# Side-chain swaps in a minibinder against a rosid glutathione transferase

The starting design was a helical minibinder of 94 residues, set against a mostly helical surface of a glutathione transferase from rosids.

Target sequence, possibly one domain of the protein: MASCDKICKVLDIYEERLSKNKYLAGDFFSLVDLSHLPFTQYLVGQMGKEYMTTSRKHVSAWWDDISSRPS

Starting binder: PSRYEVMDLMLDYPLEVAELIQKDAQKLERMERAFRAFARLLEAFKRGDKRGARRAADEVRRAAERVNADPDIERVLRAMRRAANAMEQFPQNN

Predicted structure:
Amino acid sequence: MASCDKICKVLDIYEERLSKNKYLAGDFFSLVDLSHLPFTQYLVGQMGKEYMTTSRKHVSAWWDDISSRPS
Amino acid sequence: PSRYEVMDLMLDYPLEVAELIQKDAQKLERMERAFRAFARLLEAFKRGDKRGARRAADEVRRAAERVNADPDIERVLRAMRRAANAMEQFPQNN
Repeated sequence: MASCDKICKVLDIYEERLSKNKYLAGDFFSLVDLSHLPFTQYLVGQMGKEYMTTSRKHVSAWWDDISSRPS
Repeated sequence: PSRYEVMDLMLDYPLEVAELIQKDAQKLERMERAFRAFARLLEAFKRGDKRGARRAADEVRRAAERVNADPDIERVLRAMRRAANAMEQFPQNN
């Protein structure tokens, strides 16, 4: 209920932001992106990657980018 | 608490970040120091590095004091703290 609505709201805002900037705080990777790593890993584990990536290509690319980084 | 209740608590942080992006994205730069210290605190905690965790906690305190007067930043930091507390209760599921 609230979690699903909240997830969609966040992802829509992030999709718009990431369509114009490579990362959340700008065109540079920052700790704002890194601090999302535990959240994104938890969300994918609970809801499946295809729920998150099928309709939001910029969020999907961002997710893959931050998840693949060595630290 | 159900899985959805935990997820809802964890989502407050990304939601506050998203709202700050729409309102004043420049404030994210001021938050970077606090986020960096918090990331170091989490790393030290996972490794059991008590001396490193103490140093990172001191950095978090200093960064929070420098940005504490801004209600938008304070709201994001409060949401981040609540999300971290929720994750602490379920670390083995990651």

Binder helix 1 supplied most of the interface, running from M7 and M10 beside target Y42, past P14 against target V10, H36 and F39, to I21 beside target R17. Binder D8 and D12 formed salt bridges with target K6, while helix 2 rested on target L31 and V32. All structures and binding outcomes here were computed, and none came from an assay. Each variant was built on the incumbent, the best design up to that point.

## V17F+I21Q

Binder V17 lay against target Y14 and H36, and I21 against target R17 and L24. Applied to this binder, V17F+I21Q was predicted to be detrimental to binding, and the start remained the incumbent. The variant could not be placed reliably on the target, so no contacts explained the result.

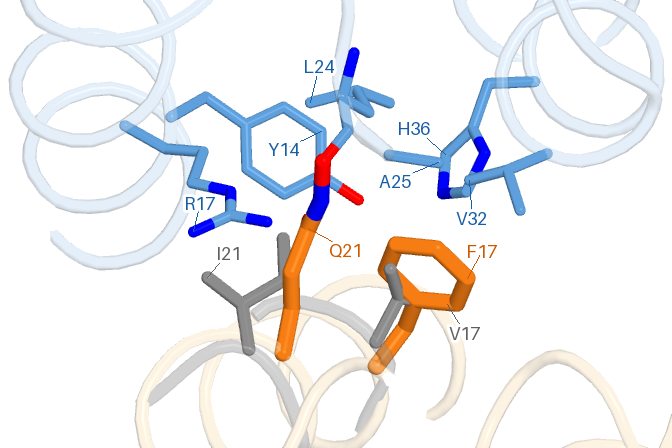
V17F+I21Q near target Y14, R17, L24 and H36, with old side chains gray, new ones orange and target residues blue. Dashes in these pictures mark polar contacts in a single prediction; the text counts only contacts that most of the models share.

## D12E

Binder D12 paired with the positive charge of target K6. Carrying D12E, the binder was expected to attach about as firmly, and the swap was not kept. The longer acid found no stable partner, while binder E29 gained a salt bridge to target R17. The original bridge may have been dispensable, or its loss offset.

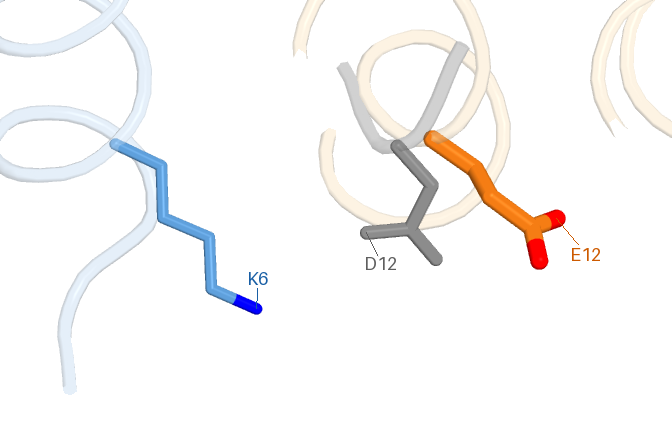
D12E beside target K6.

## P14L

Binder P14 sat against target V10, H36 and F39, with a backbone hydrogen bond to target Y14. For the P14L variant, predicted binding improved greatly, making it the incumbent.

Leucine kept the packing partners without the hydrogen bond. The binder shifted, bringing M10 onto target L43, F35 onto target S35 and F38 onto target F39. Leucine probably filled this largely nonpolar site better, and removing proline may have relaxed helix 1.

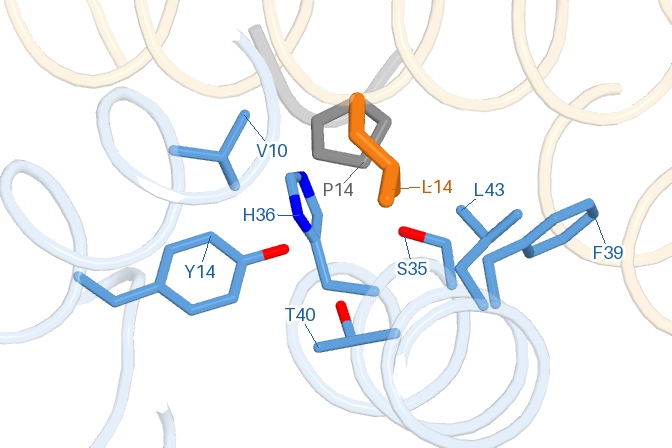
P14L among target V10, Y14, H36 and F39.

## F35M+M87I

Binder F35, in helix 2, now touched target S35, and M87, in helix 4, touched target F39. After F35M+M87I, the computed affinity was lower, and both swaps were dropped. M35 met target V32 instead, and I87 had no lasting contact. Losing the reach to target F39 may have mattered, though neither swap was tested alone.

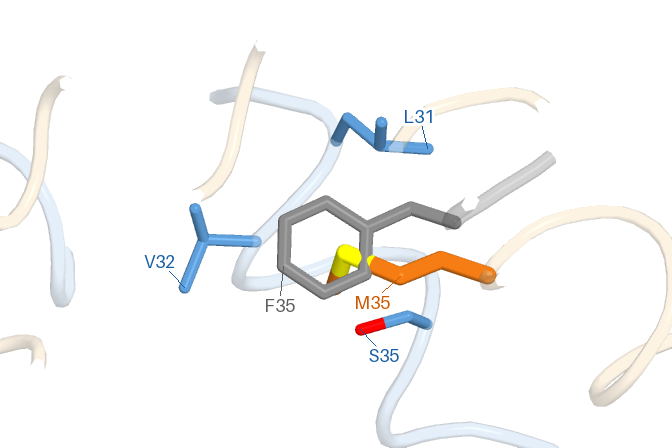
F35M near target L31, V32 and S35.

## L42V

Binder L42, in helix 2, leaned on target P38 and F39. With L42V, the modelled binder held the target less firmly, so leucine stayed. Valine reached only target P38, suggesting that it was too short to cover the neighboring aromatic ring.

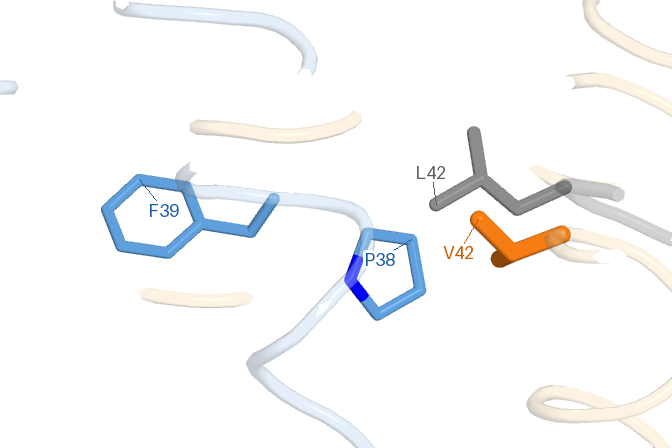
L42V beside target P38 and F39.

## L11H+L42Y

Binder L11 nestled among target S3, K6, I7 and L43, while L42 covered target P38 and F39. Relative to the incumbent, L11H+L42Y was predicted to bind far worse and was discarded. H11 retained target I7 and hydrogen-bonded to target Y42, which also became the new tyrosine's only packing partner. The hydrogen bond apparently could not repay the nonpolar packing lost with the leucines.

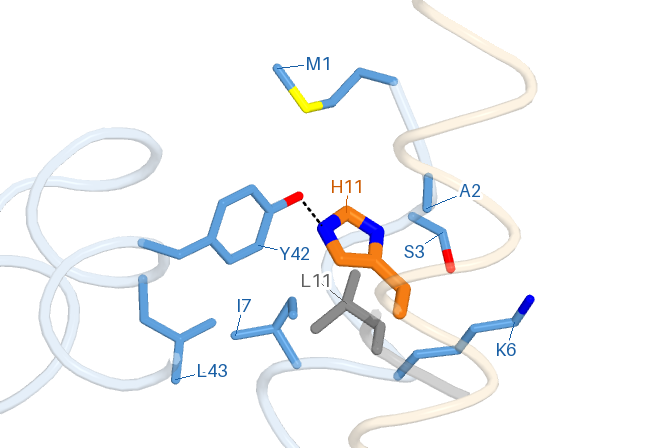
L11H among target S3, K6, I7, Y42 and L43.

## E29F+F35L

In helix 2, binder E29 had no consistent partner and F35 touched target S35. E29F+F35L was predicted to benefit binding, and the pair joined P14L in the incumbent.

F29 settled on target A25, S30 and V32, and L35 on target L31. Turning an idle charge into nonpolar contact was a plausible source of the gain, but its share could not be separated from that of F35L.

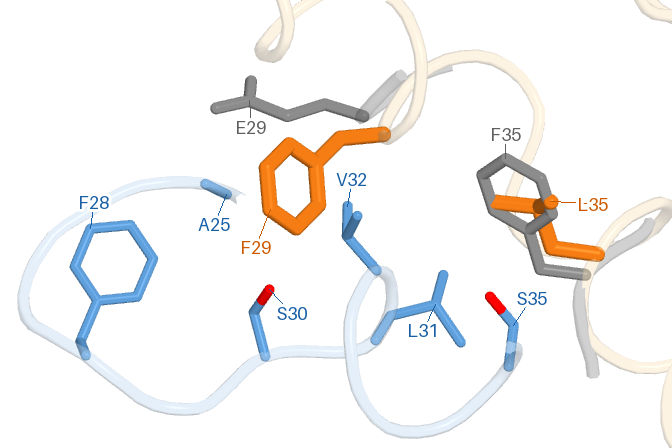
E29F+F35L near target A25, S30, L31, V32 and S35.

## A18I+E19Y

In helix 1, binder A18 fitted against target V10, I13 and Y14, while E19 grazed target I13. Carrying A18I+E19Y, the binder was expected to attach less firmly, so the incumbent stood. I18 traded target V10 for H36, and Y19 only brushed target K9 and I13. The branched isoleucine may have crowded a close approach between helices, with little return from the tyrosine.

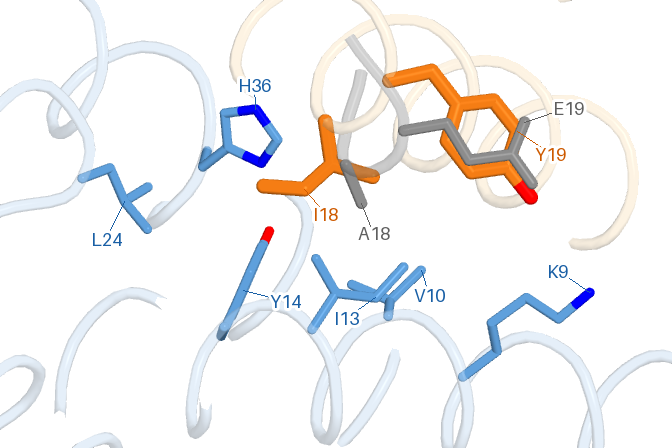
A18I+E19Y near target K9, V10, I13, Y14 and H36.

## D8E+Q22R

Binder D8 formed a salt bridge with target K6, and Q22 rested on target I13. For D8E+Q22R, predicted binding persisted essentially unchanged, and neither swap was adopted. E8 kept the bridge and added a hydrogen bond to target S3, while R22 stayed on target I13. Both seemed to do much the same jobs as their predecessors.

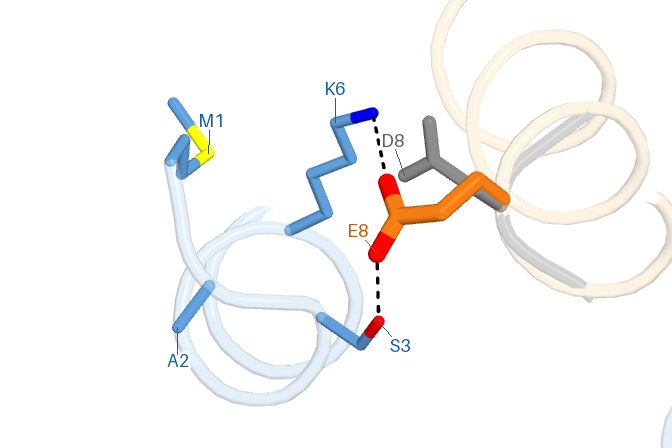
D8E beside target S3 and K6.

## A18T+L42F

Binder A18 faced target V10, I13 and Y14, and L42 faced target P38 and F39. After A18T+L42F, the modelled affinity was lower, and the pair was set aside. T18 lost target V10, whereas F42 added target Y42 to leucine's partners. A polar branch at 18 or extra bulk at 42 could have spoiled the fit.

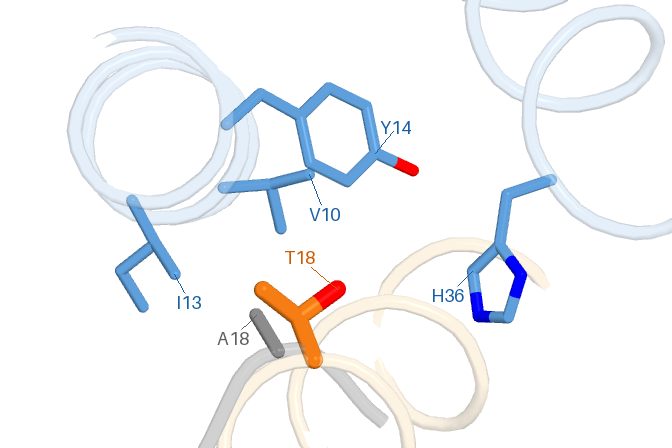
A18T among target V10, I13, Y14 and H36.

## V17I+E43V

Binder V17 by now only skimmed target Y14 and H36, and E43, in helix 2, touched target P38. With V17I+E43V, the binder was predicted to hold about as firmly, leaving the incumbent in place. I17 remained marginal and V43 still met target P38, so the added nonpolar character probably buried little new surface.

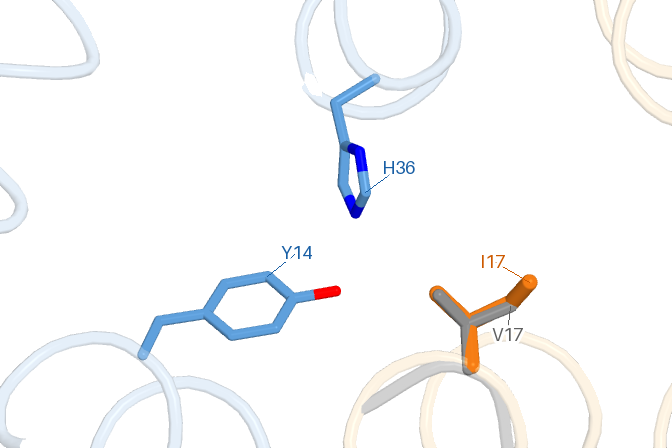
V17I beside target Y14 and H36.

## V17S+A39M

Binder V17 made only glancing contact with target Y14 and H36, as did A39, in helix 2, with target P38. Relative to the incumbent, V17S+A39M was computed to bind far better, and both swaps were carried forward.

S17 hydrogen-bonded to target H36, and M39 extended onto target L34 and S35. Binder Y13 also gained a hydrogen bond to the backbone of target S35, and L14 reached target H36 and T40. A small hydroxyl plausibly suited the polar histidine while flexible methionine filled a gap, though neither effect was isolated.

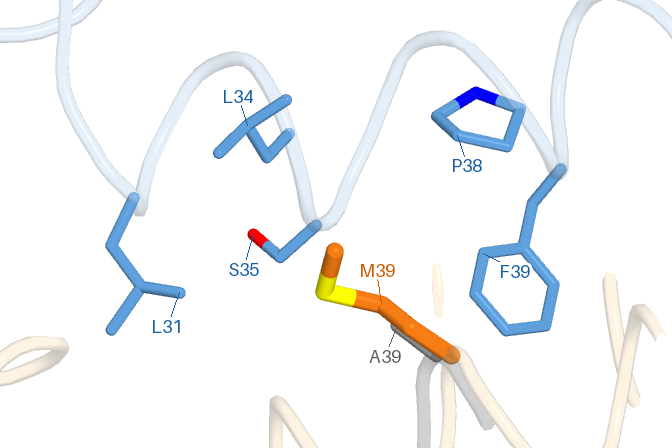
A39M near target L34, S35 and P38.

## M10F

Binder M10, in helix 1, lay among target F39, Y42 and L43. Applied to this incumbent, M10F was predicted to be strongly detrimental to binding and was rejected. F10 lost target L43, and binder Y13 lost its hydrogen bond to target S35. A rigid ring probably could not follow this surface as methionine did.

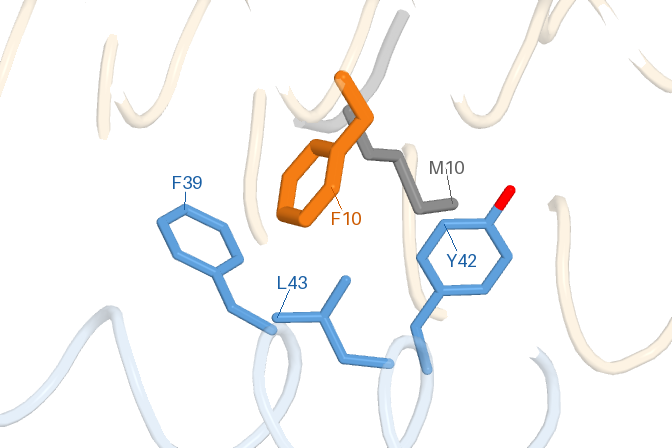
M10F among target F39, Y42 and L43.

## M10W+A18L

Binder M10 contacted target F39, Y42 and L43, while A18 now touched only target I13. Carrying M10W+A18L, the binder was expected to attach less firmly, and the incumbent stayed. W10 gained target P38 but, like phenylalanine, missed target L43. L18 spread over target V10, I13, Y14 and H36. Binder R3 and M7 lost existing contacts, suggesting that the added bulk displaced the start of helix 1.

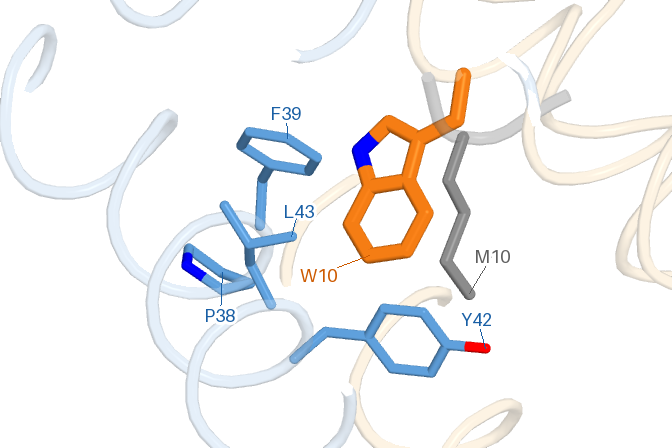
M10W near target P38, F39, Y42 and L43.

## A18G+M39F

Binder A18 rested on target I13, and M39 on target L34 and S35. For the A18G+M39F variant, predicted binding deteriorated sharply, and neither swap survived. G18 gave up its packing and made a backbone hydrogen bond to target Y14. The new phenylalanine kept target L34 but exchanged S35 for P38. Glycine may have loosened helix 1, or the ring may have fitted methionine's site poorly.

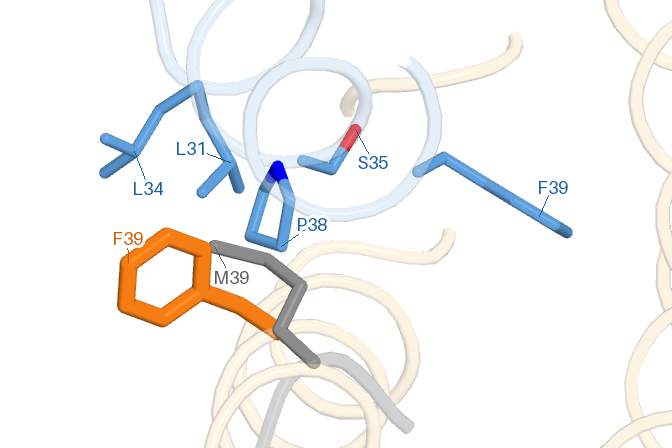
M39F near target L34, S35 and P38.

## L14Y+A18Y

Binder L14 was seated among target V10, H36, F39 and T40, with A18 on target I13. After L14Y+A18Y, the computed affinity was far lower, and the incumbent was retained.

The tyrosine at 14 hydrogen-bonded to target T40 and reached target L43 and M52, while that at 18 met target I13, Y14 and R17. Binder D8 lost its hydrogen bond to target S3, and R3 its bond to target Y42. The richer local contacts did not explain the decline, though the large rings may have forced helix 1 out of position.

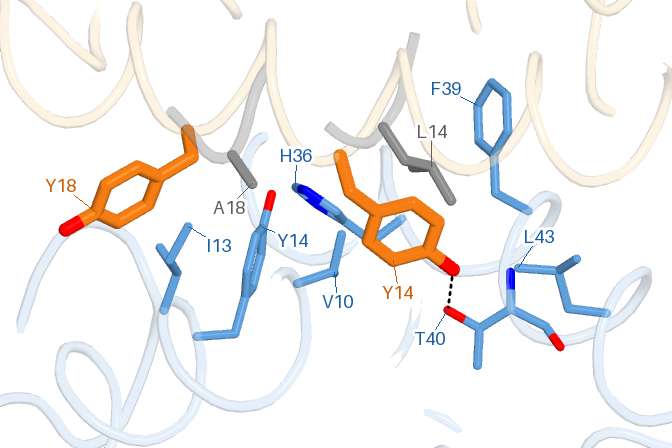
L14Y+A18Y among target V10, I13, Y14, H36, F39 and T40.

## D8E+E19K

Binder D8 hydrogen-bonded to target S3 and paired with target K6, while E19 now formed a salt bridge with target K9. With D8E+E19K, the modelled binder held about as firmly, and the swaps were not taken up. E8 kept only its salt bridge, and K19 merely brushed target I13. The tolerated charge reversal suggested that the bridge to target K9 contributed little.

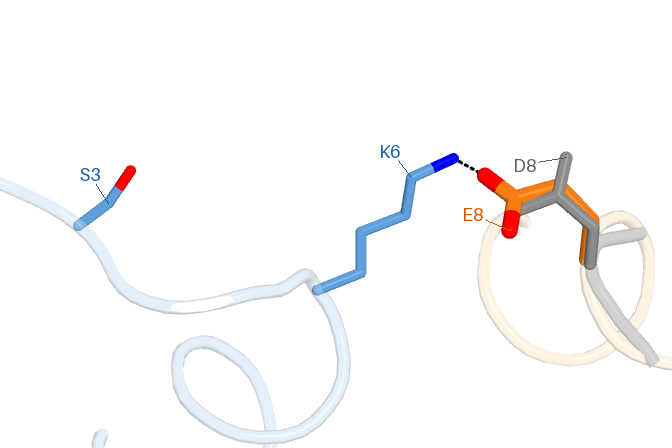
D8E near target S3 and K6.

## P14L+V17S+E29F+F35L+A39M

The last incumbent was the best design overall. It was predicted to bind far better than the start, with a confidently modelled interface.

Final binder: PSRYEVMDLMLDYLLESAELIQKDAQKLFRMERALRAFMRLLEAFKRGDKRGARRAADEVRRAAERVNADPDIERVLRAMRRAANAMEQFPQNN

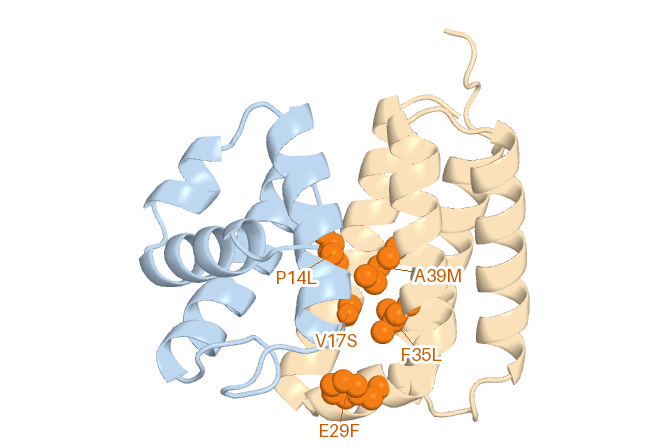
The whole final complex, with the target pale blue, the binder pale orange and side chains that differ from the start as orange spheres.

## What the predictions favored

On binder helix 1, the predictions favored an aliphatic core: flexible M10 against target F39, Y42 and L43, L11 against target I7 and L43, and L14 among target V10, H36 and F39. P14L was the only gain traceable to a single swap. Further along, they favored small side chains, with serine at 17 bonding to target H36 and alanine at 18 beside target I13.

On helix 2, they favored F29 and L35 around target L31 and V32, M39 on target L34 and S35, and a leucine at 42 long enough to reach target F39. Support for binder F29 and L35, like that for S17 and M39, applied to the pair together.

The clearest things to avoid in the binder were proline at 14, an aromatic ring at 10 and shortening 42 to valine. Paired swaps also cautioned against rings at 11, 14, 17, 39 and 42, and against every replacement tried for A18, although individual blame remained uncertain. Variants with polar or charged swaps at 8, 12, 19 and 22 barely moved predicted binding, which appeared to depend more on side chains of the right size and shape.